Q: A phenylalanine, ringed by charged and polar side chains, sits on a helix of our target, aspartyl-tRNA amidotransferase from Chloroflexota.

The target sequence is: MALKDKIQENLWAATKRQEKTYVAILRLLLADIKNIEIAEHKPVDDTKVAEIINKQIRRHRESIEAFKQGNRSDLVSQEEAELKILMEFLPKQMSHDEIVAAAHQAIEIVGAKSPNDKGKVMSQLMPQLKGKADGREASDIVSQLLATI

The starting minibinder is: DIIERIKEKVKEDFALPKDAEVTVERVQEVNGMTEYKVKAIYIPDEGGKKSLETSYYYAMVNNKTGKIHFRRGYNYQ

Folding the sequences together gives this model.
Amino acid sequence: MALKDKIQENLWAATKRQEKTYVAILRLLLADIKNIEIAEHKPVDDTKVAEIINKQIRRHRESIEAFKQGNRSDLVSQEEAELKILMEFLPKQMSHDEIVAAAHQAIEIVGAKSPNDKGKVMSQLMPQLKGKADGREASDIVSQLLATI
Amino acid sequence: DIIERIKEKVKEDFALPKDAEVTVERVQEVNGMTEYKVKAIYIPDEGGKKSLETSYYYAMVNNKTGKIHFRRGYNYQ
Repeated sequence: MALKDKIQENLWAATKRQEKTYVAILRLLLADIKNIEIAEHKPVDDTKVAEIINKQIRRHRESIEAFKQGNRSDLVSQEEAELKILMEFLPKQMSHDEIVAAAHQAIEIVGAKSPNDKGKVMSQLMPQLKGKADGREASDIVSQLLATI
Repeated sequence: DIIERIKEKVKEDFALPKDAEVTVERVQEVNGMTEYKVKAIYIPDEGGKKSLETSYYYAMVNNKTGKIHFRRGYNYQ
């Protein structure tokens, strides 16, 4: 089942159960997805949906810290409830150690011998990381590993 | 000018029409953060509707960095 469809199905059950916070945040998420589909003239895939969710998670975390500092615990509570819901839909993210392990495997598969091979390594590695890891972190890890060969 | 930055940022962050009428009211300052209430009145760009819509936001501004954090608010009836 596509992640977008899972979000839609959960919007529909939350509406029936009258769960206002779920309804609000899932509608926001689907609106963001729709806006991107319109702008790009094509359906979004699970990778893009995960990127949208991650962006919203980062925004919520930043807002929580700002509203805490501004002594708005009522808004903090609302932000935290929405954050928990967003995290329910985020695909499991790879840990740093899991990314390192995958990078080692990609290096071995392509037979990389120097930093000049980084492009080959990334071409092998990135398909397995889409939606599950930060591409910048993966790139840095590969550079570090190749520098030690 | 923080007020103008808030008006521009809210339109950008929430994809409001460029001609949206935005008003900003300073509420209070606590712990180096200044809180504003933001109201936007606009006609949506799509969906075939021609009626005005009103959206409300809380804005929290870090006075040291100038960074603005928005949250959608509820109608203030």

How do they meet?

A: The binder lays its strands across the target helices around that residue, Phe67. Every complex here is modeled, so structures and binding outcomes are predictions, not measurements. Each variant is compared with the parent, the best design so far. Swapped residues belong to the binder, and the residues they touch to the target.

Q: Binder Met33 rests on Ala66, Gln69 and Gly70, and Met60 on Ala66, Phe67 and Gly70. What do Met33Phe and Met60Leu do?

A: The pair is computed to be unfavorable. Both positions lose Gly70, and binder Asn31 loosens its hold on Gln69. Flexible methionines may follow this shallow surface better, though neither swap is isolated.

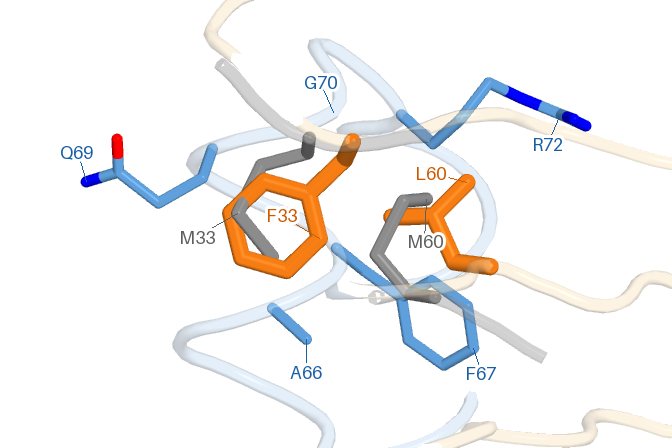
Met60Leu and Met33Phe near target Ala66, Phe67 and Gly70, with old side chains gray, new ones orange and target residues blue. In every panel, a dashed line is a polar contact in that particular model; only those that persist from model to model count as bonds in the text.

Q: Ser51, in a loop, has no steady partner, and Phe70 grazes Ser63 and Phe67. What about Ser51Thr with Phe70Leu?

A: This variant is superior by the score and becomes the parent. Thr51 stays free and Leu70 only brushes Arg59 and Ser63, so the contacts don't explain the gain.

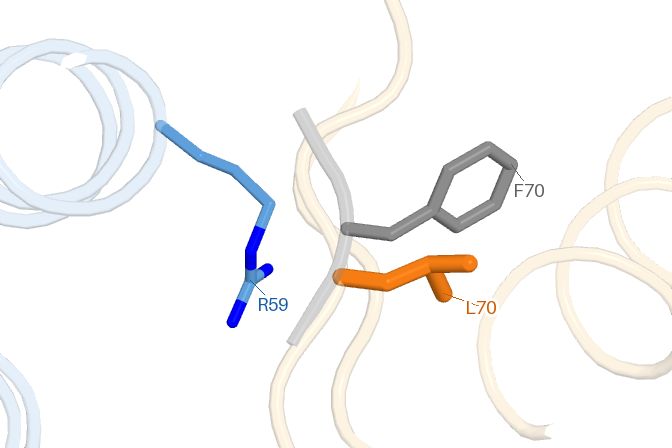
Phe70Leu beside target Arg59.

Q: Glu35, on the second strand, forms a salt bridge with target Arg72. How does Glu35Arg fare?

A: It is expected to be a far weaker binder. Arg35 still lies against that arginine, so repulsion probably replaces attraction.

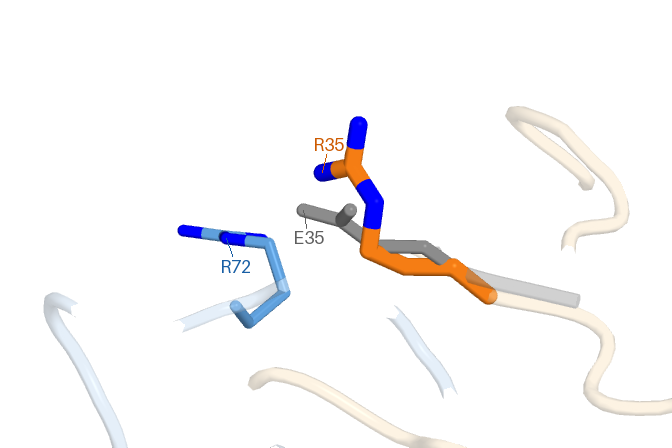
Glu35Arg beside target Arg72.

Q: Arg71, on the fourth strand, touches Phe67 and Leu75, hydrogen-bonds to Gln78 and forms salt bridges with Glu79 and Glu82. And Arg71Ser?

A: The swap is predicted to be helpful and is carried forward. Serine gives up the salt bridges but keeps Phe67 and hydrogen-bonds to Gln78 and Glu79. Binder Tyr58, His69 and Arg72 gain contacts with target Arg72, Ser63 and Ala24, respectively. A smaller residue may let the sheet settle closer.

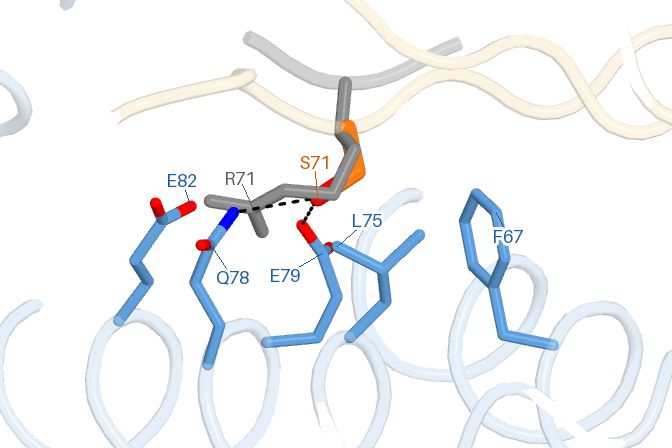
Arg71Ser among target Phe67, Gln78, Glu79 and Glu82.

Q: With Glu35 paired to target Arg72 and Ser71 bonded to Gln78 and Glu79, what follows from Glu35Tyr plus Ser71Asn?

A: Binding is much less likely, by the model. The binder shifts: Tyr35 meets Phe67, target Arg72 and the Ala66 backbone, while Asn71 makes only glancing contacts. Losing the salt bridge and serine's bonds together may unseat the sheet.

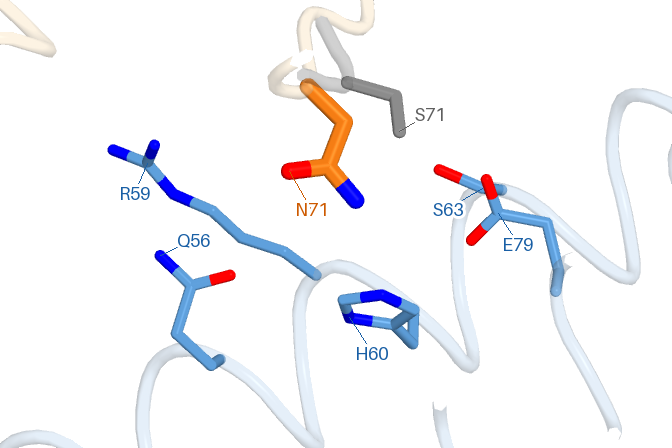
Ser71Asn near target Arg59, Ser63 and Glu79, with the old binder laid onto the new pose.

Q: Met60 covers Ala66, Phe67 and Gly70, and Ser71 also touches Phe67. What of Met60Gln with Ser71Ile?

A: That variant is inferior by the score. Gln60 retains only Phe67, and Ile71 adds Leu75 but loses the hydrogen bonds. Either polarity at 60 or bulk at 71 could be responsible.

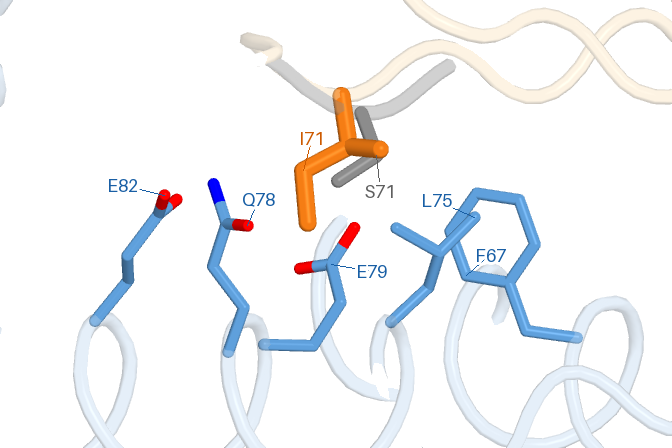
Ser71Ile among target Phe67, Leu75, Gln78 and Glu79.

Q: Loop residue Asn75 has no lasting contact. Does Asn75Asp matter?

A: It is predicted to be harmless, without a gain, so the parent stays. Asp75 forms a salt bridge with Lys20, perhaps too exposed to water to add much.

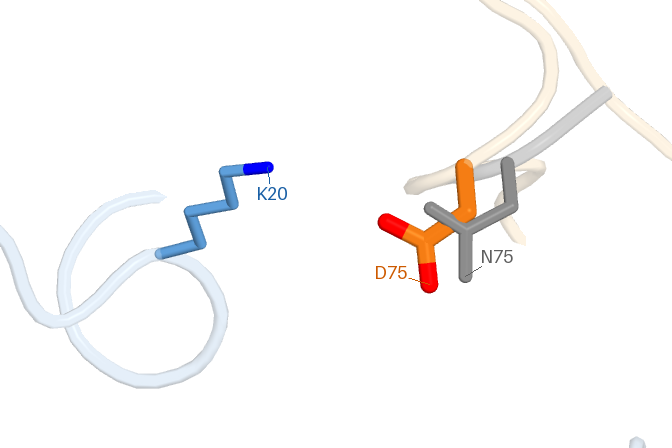
Asn75Asp beside target Lys20.

Q: Asp13, on the binder's helix, pairs with target Arg59, as Glu35 does with target Arg72. What happens with Asp13Ser and Glu35Tyr?

A: A weaker binder is expected. Ser13 just skims Leu28, and Tyr35 leans on target Arg72 without balancing its charge. The missing salt bridges are the likely cause, in unknown shares.

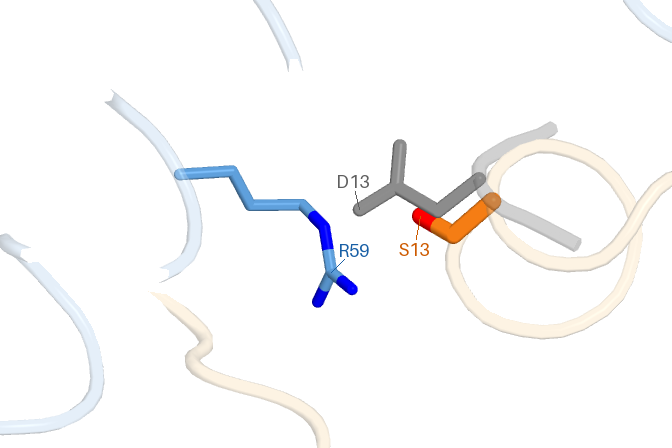
Asp13Ser near target Arg59.

Q: How about Met60Phe, on the third strand over Ala66, Phe67 and Gly70?

A: It is computed to be neutral and is not kept. The ring holds Phe67 and trades the others for target Arg72 and Leu75, apparently an even exchange of packing.

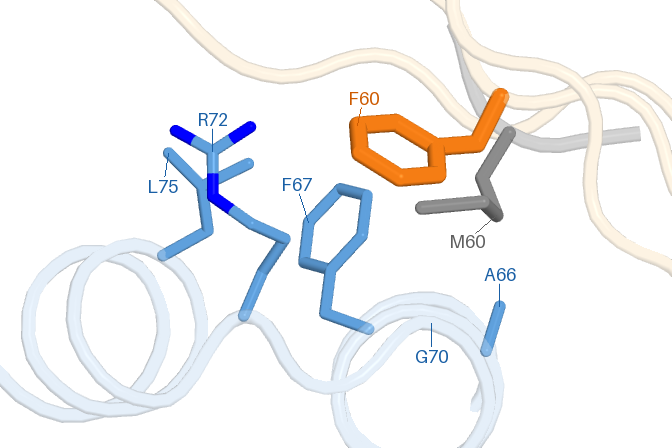
Met60Phe among target Ala66, Phe67, Arg72 and Leu75.

Q: In the parent, Leu70 makes a backbone hydrogen bond to Ser63. What does Leu70Val change?

A: The two are level by the score, and leucine stays. Valine only grazes Ser63, Phe67 and Glu79, suggesting that neither side chain contributes much packing.

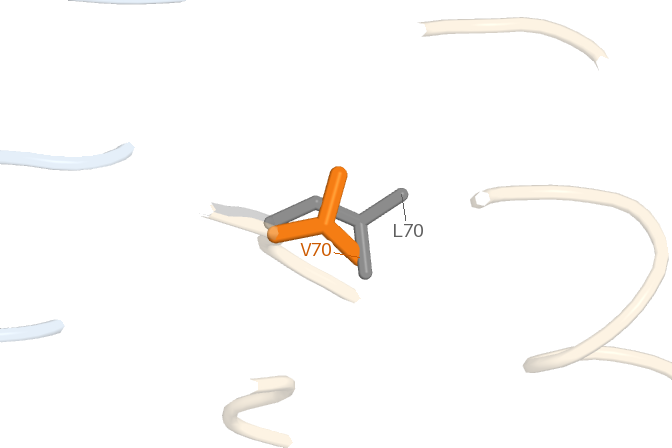
Leu70Val, with no target residue near enough to draw.

Q: Binder Arg72 hydrogen-bonds to Ala24 and Gln78, while Met60 covers the Phe67 patch. And Met60Asp with Arg72Gln?

A: Together they are predicted to be very harmful. The binder has no reliable placement, so new contacts can't be read. Burying a charge on a nonpolar patch is plausibly costly, but losing the arginine may matter too.

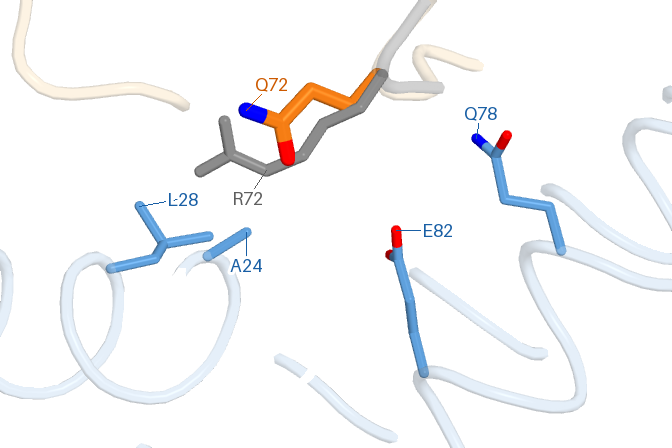
Arg72Gln near target Ala24, Gln78 and Glu82, with the variant laid onto the parent's pose.

Q: Loop residue Asn31 nestles against Gln69 with hydrogen bonds, and Ser71 bonds to Gln78 and Glu79. How do Asn31Tyr and Ser71Asn fare?

A: They are computed to be strongly unfavorable. Tyr31 keeps only the backbone bond, whereas Asn71 retains serine's partners and adds Glu82. That hints at the loop as the cause, although asparagine's extra size could contribute.

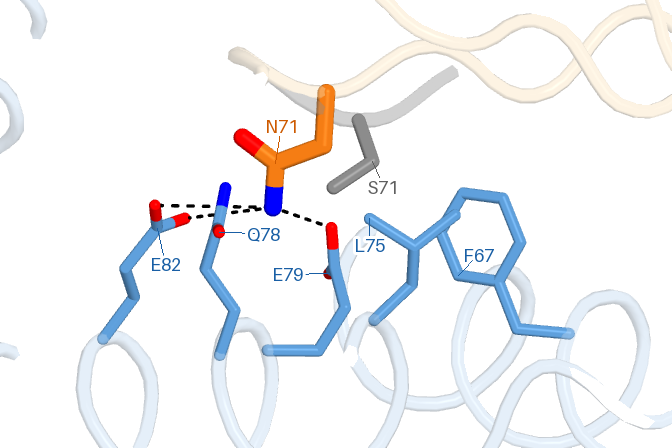
Ser71Asn among target Phe67, Gln78, Glu79 and Glu82.

Q: Val30 lies against target Gly70 and Asn71, and Met33 against Ala66, Gln69 and Gly70. What about Val30Ile with Met33Lys?

A: Binding is about as likely, by the model, and the parent stands. Ile30 makes little contact and binder Asn31 loosens, but Lys33 hydrogen-bonds to Gln69, which may compensate.

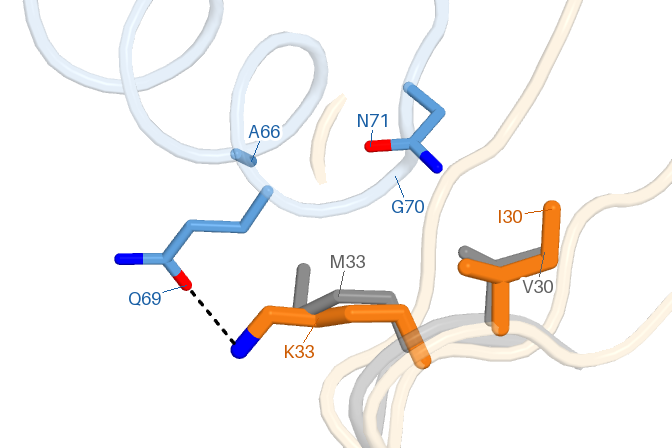
Met33Lys and Val30Ile near target Gln69, Gly70 and Asn71.

Q: His69 sits on Glu62, Ser63 and Ala66, and Ser71 meets Phe67, Gln78 and Glu79. What do His69Tyr and Ser71Ala do?

A: The pair is predicted to be harmless but isn't adopted. Tyrosine covers histidine's partners, probably because one flat ring can replace another, and Ala71 touches only Phe67.

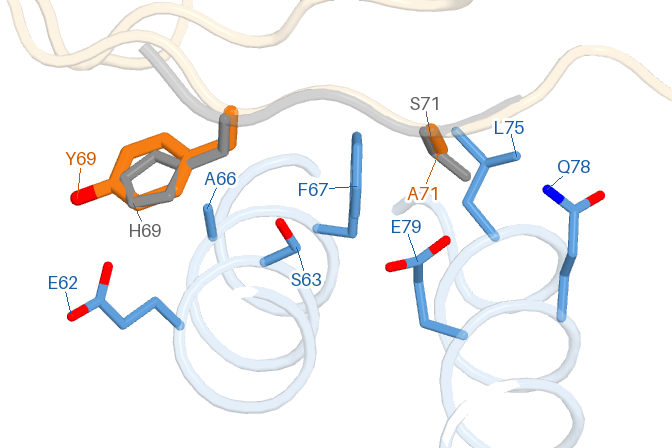
His69Tyr and Ser71Ala near target Glu62, Ala66, Phe67 and Glu79.

Q: And Ser71Ala alone, given serine's bonds to Gln78 and Glu79?

A: It is comparable by the score, so serine remains. Alanine rests on Phe67 and Glu79 without those bonds, suggesting that smallness matters more here than the hydroxyl.

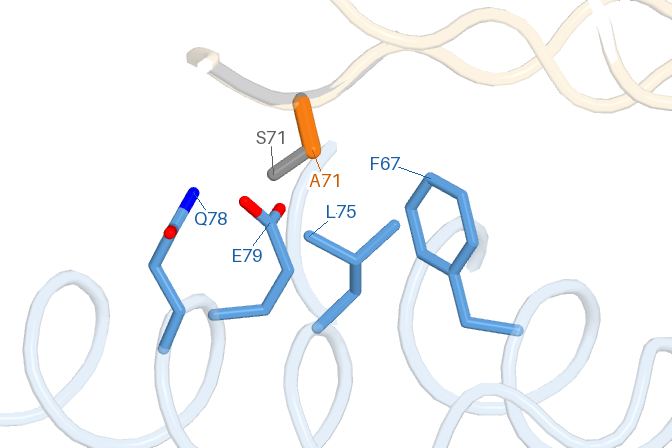
Ser71Ala among target Phe67, Gln78 and Glu79.

Q: Leu70 has its backbone bond to Ser63, and Asn75 no steady partner. What comes of Leu70Phe with Asn75Asp?

A: This is expected to be a stronger binder and becomes the parent. Phe70 keeps the backbone bond and Asp75 has no stable contact, while binder Asn31 gains a hydrogen bond to target Asn71 and binder Ser71 reaches Leu75. Since Asn75Asp alone is neutral, phenylalanine or the combination seems responsible, though their own contacts don't show why.

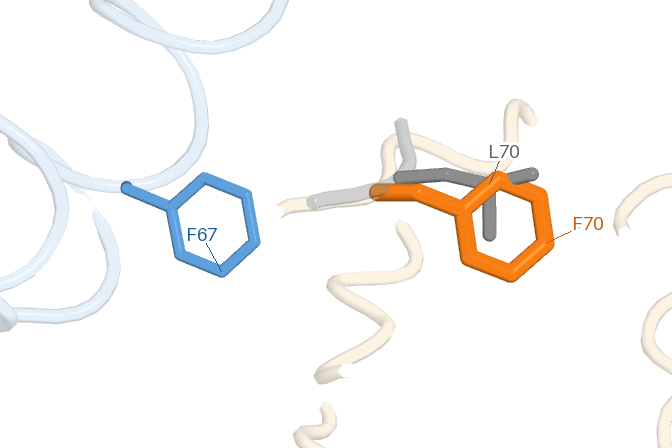
Leu70Phe beside target Phe67.

Q: Loop residue Glu46 brushes Lys34, and His69 covers Glu62, Ser63 and Ala66. What about Glu46Gln with His69Phe?

A: The variant is computed to be neutral and is left aside. Gln46 skims Ala31 and Lys34, and Phe69 keeps histidine's partners, again suggesting that different rings fit.

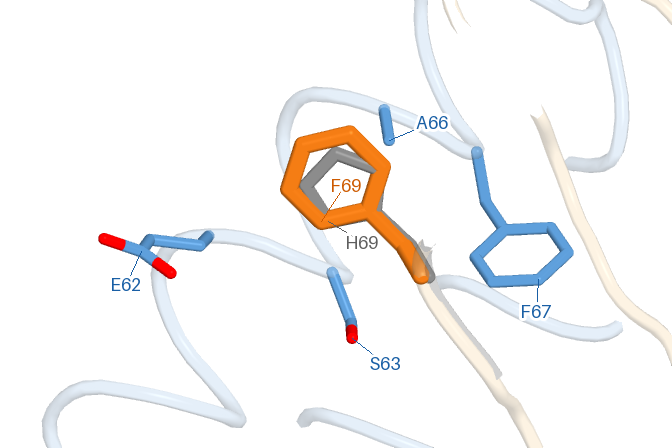
His69Phe near target Glu62, Ser63 and Ala66.

Q: Which design is best overall?

A: The one carrying Ser51Thr, Arg71Ser and Asn75Asp, with Phe70 restored. By the model, it is far more likely to bind than the start, and its interface is confidently predicted.

Its sequence is: DIIERIKEKVKEDFALPKDAEVTVERVQEVNGMTEYKVKAIYIPDEGGKKTLETSYYYAMVNNKTGKIHFSRGYDYQ

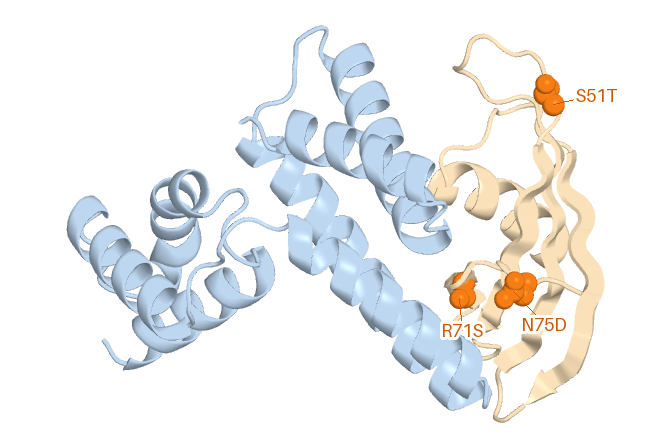
The final complex, with the target pale blue, the binder pale orange and side chains that differ from the start as orange spheres.

Q: What does this target want from a binder?

A: The predictions favor a sheet over target Ala66, Phe67 and Leu75, with binder Tyr58 beside a large nonpolar residue at 60, methionine or phenylalanine. They favor a small residue at binder 71, serine or alanine, and accept several rings at 69.

Around that core, the favored design pairs acidic Asp13 and Glu35 with target Arg59 and Arg72. Binder Asn31 hydrogen-bonds to Gln69, binder Phe70 holds Ser63 through its backbone, and binder Arg72 and Tyr74 reach Ala24, Gln78 and Glu82.

The clearest things to avoid, by the model, are a positive charge at binder 35 and a long arginine at 71. Paired swaps also caution against polar or acidic residues at 60, tyrosine at 31 or 35, and asparagine or isoleucine at 71. An added salt bridge does not by itself promise a predicted gain.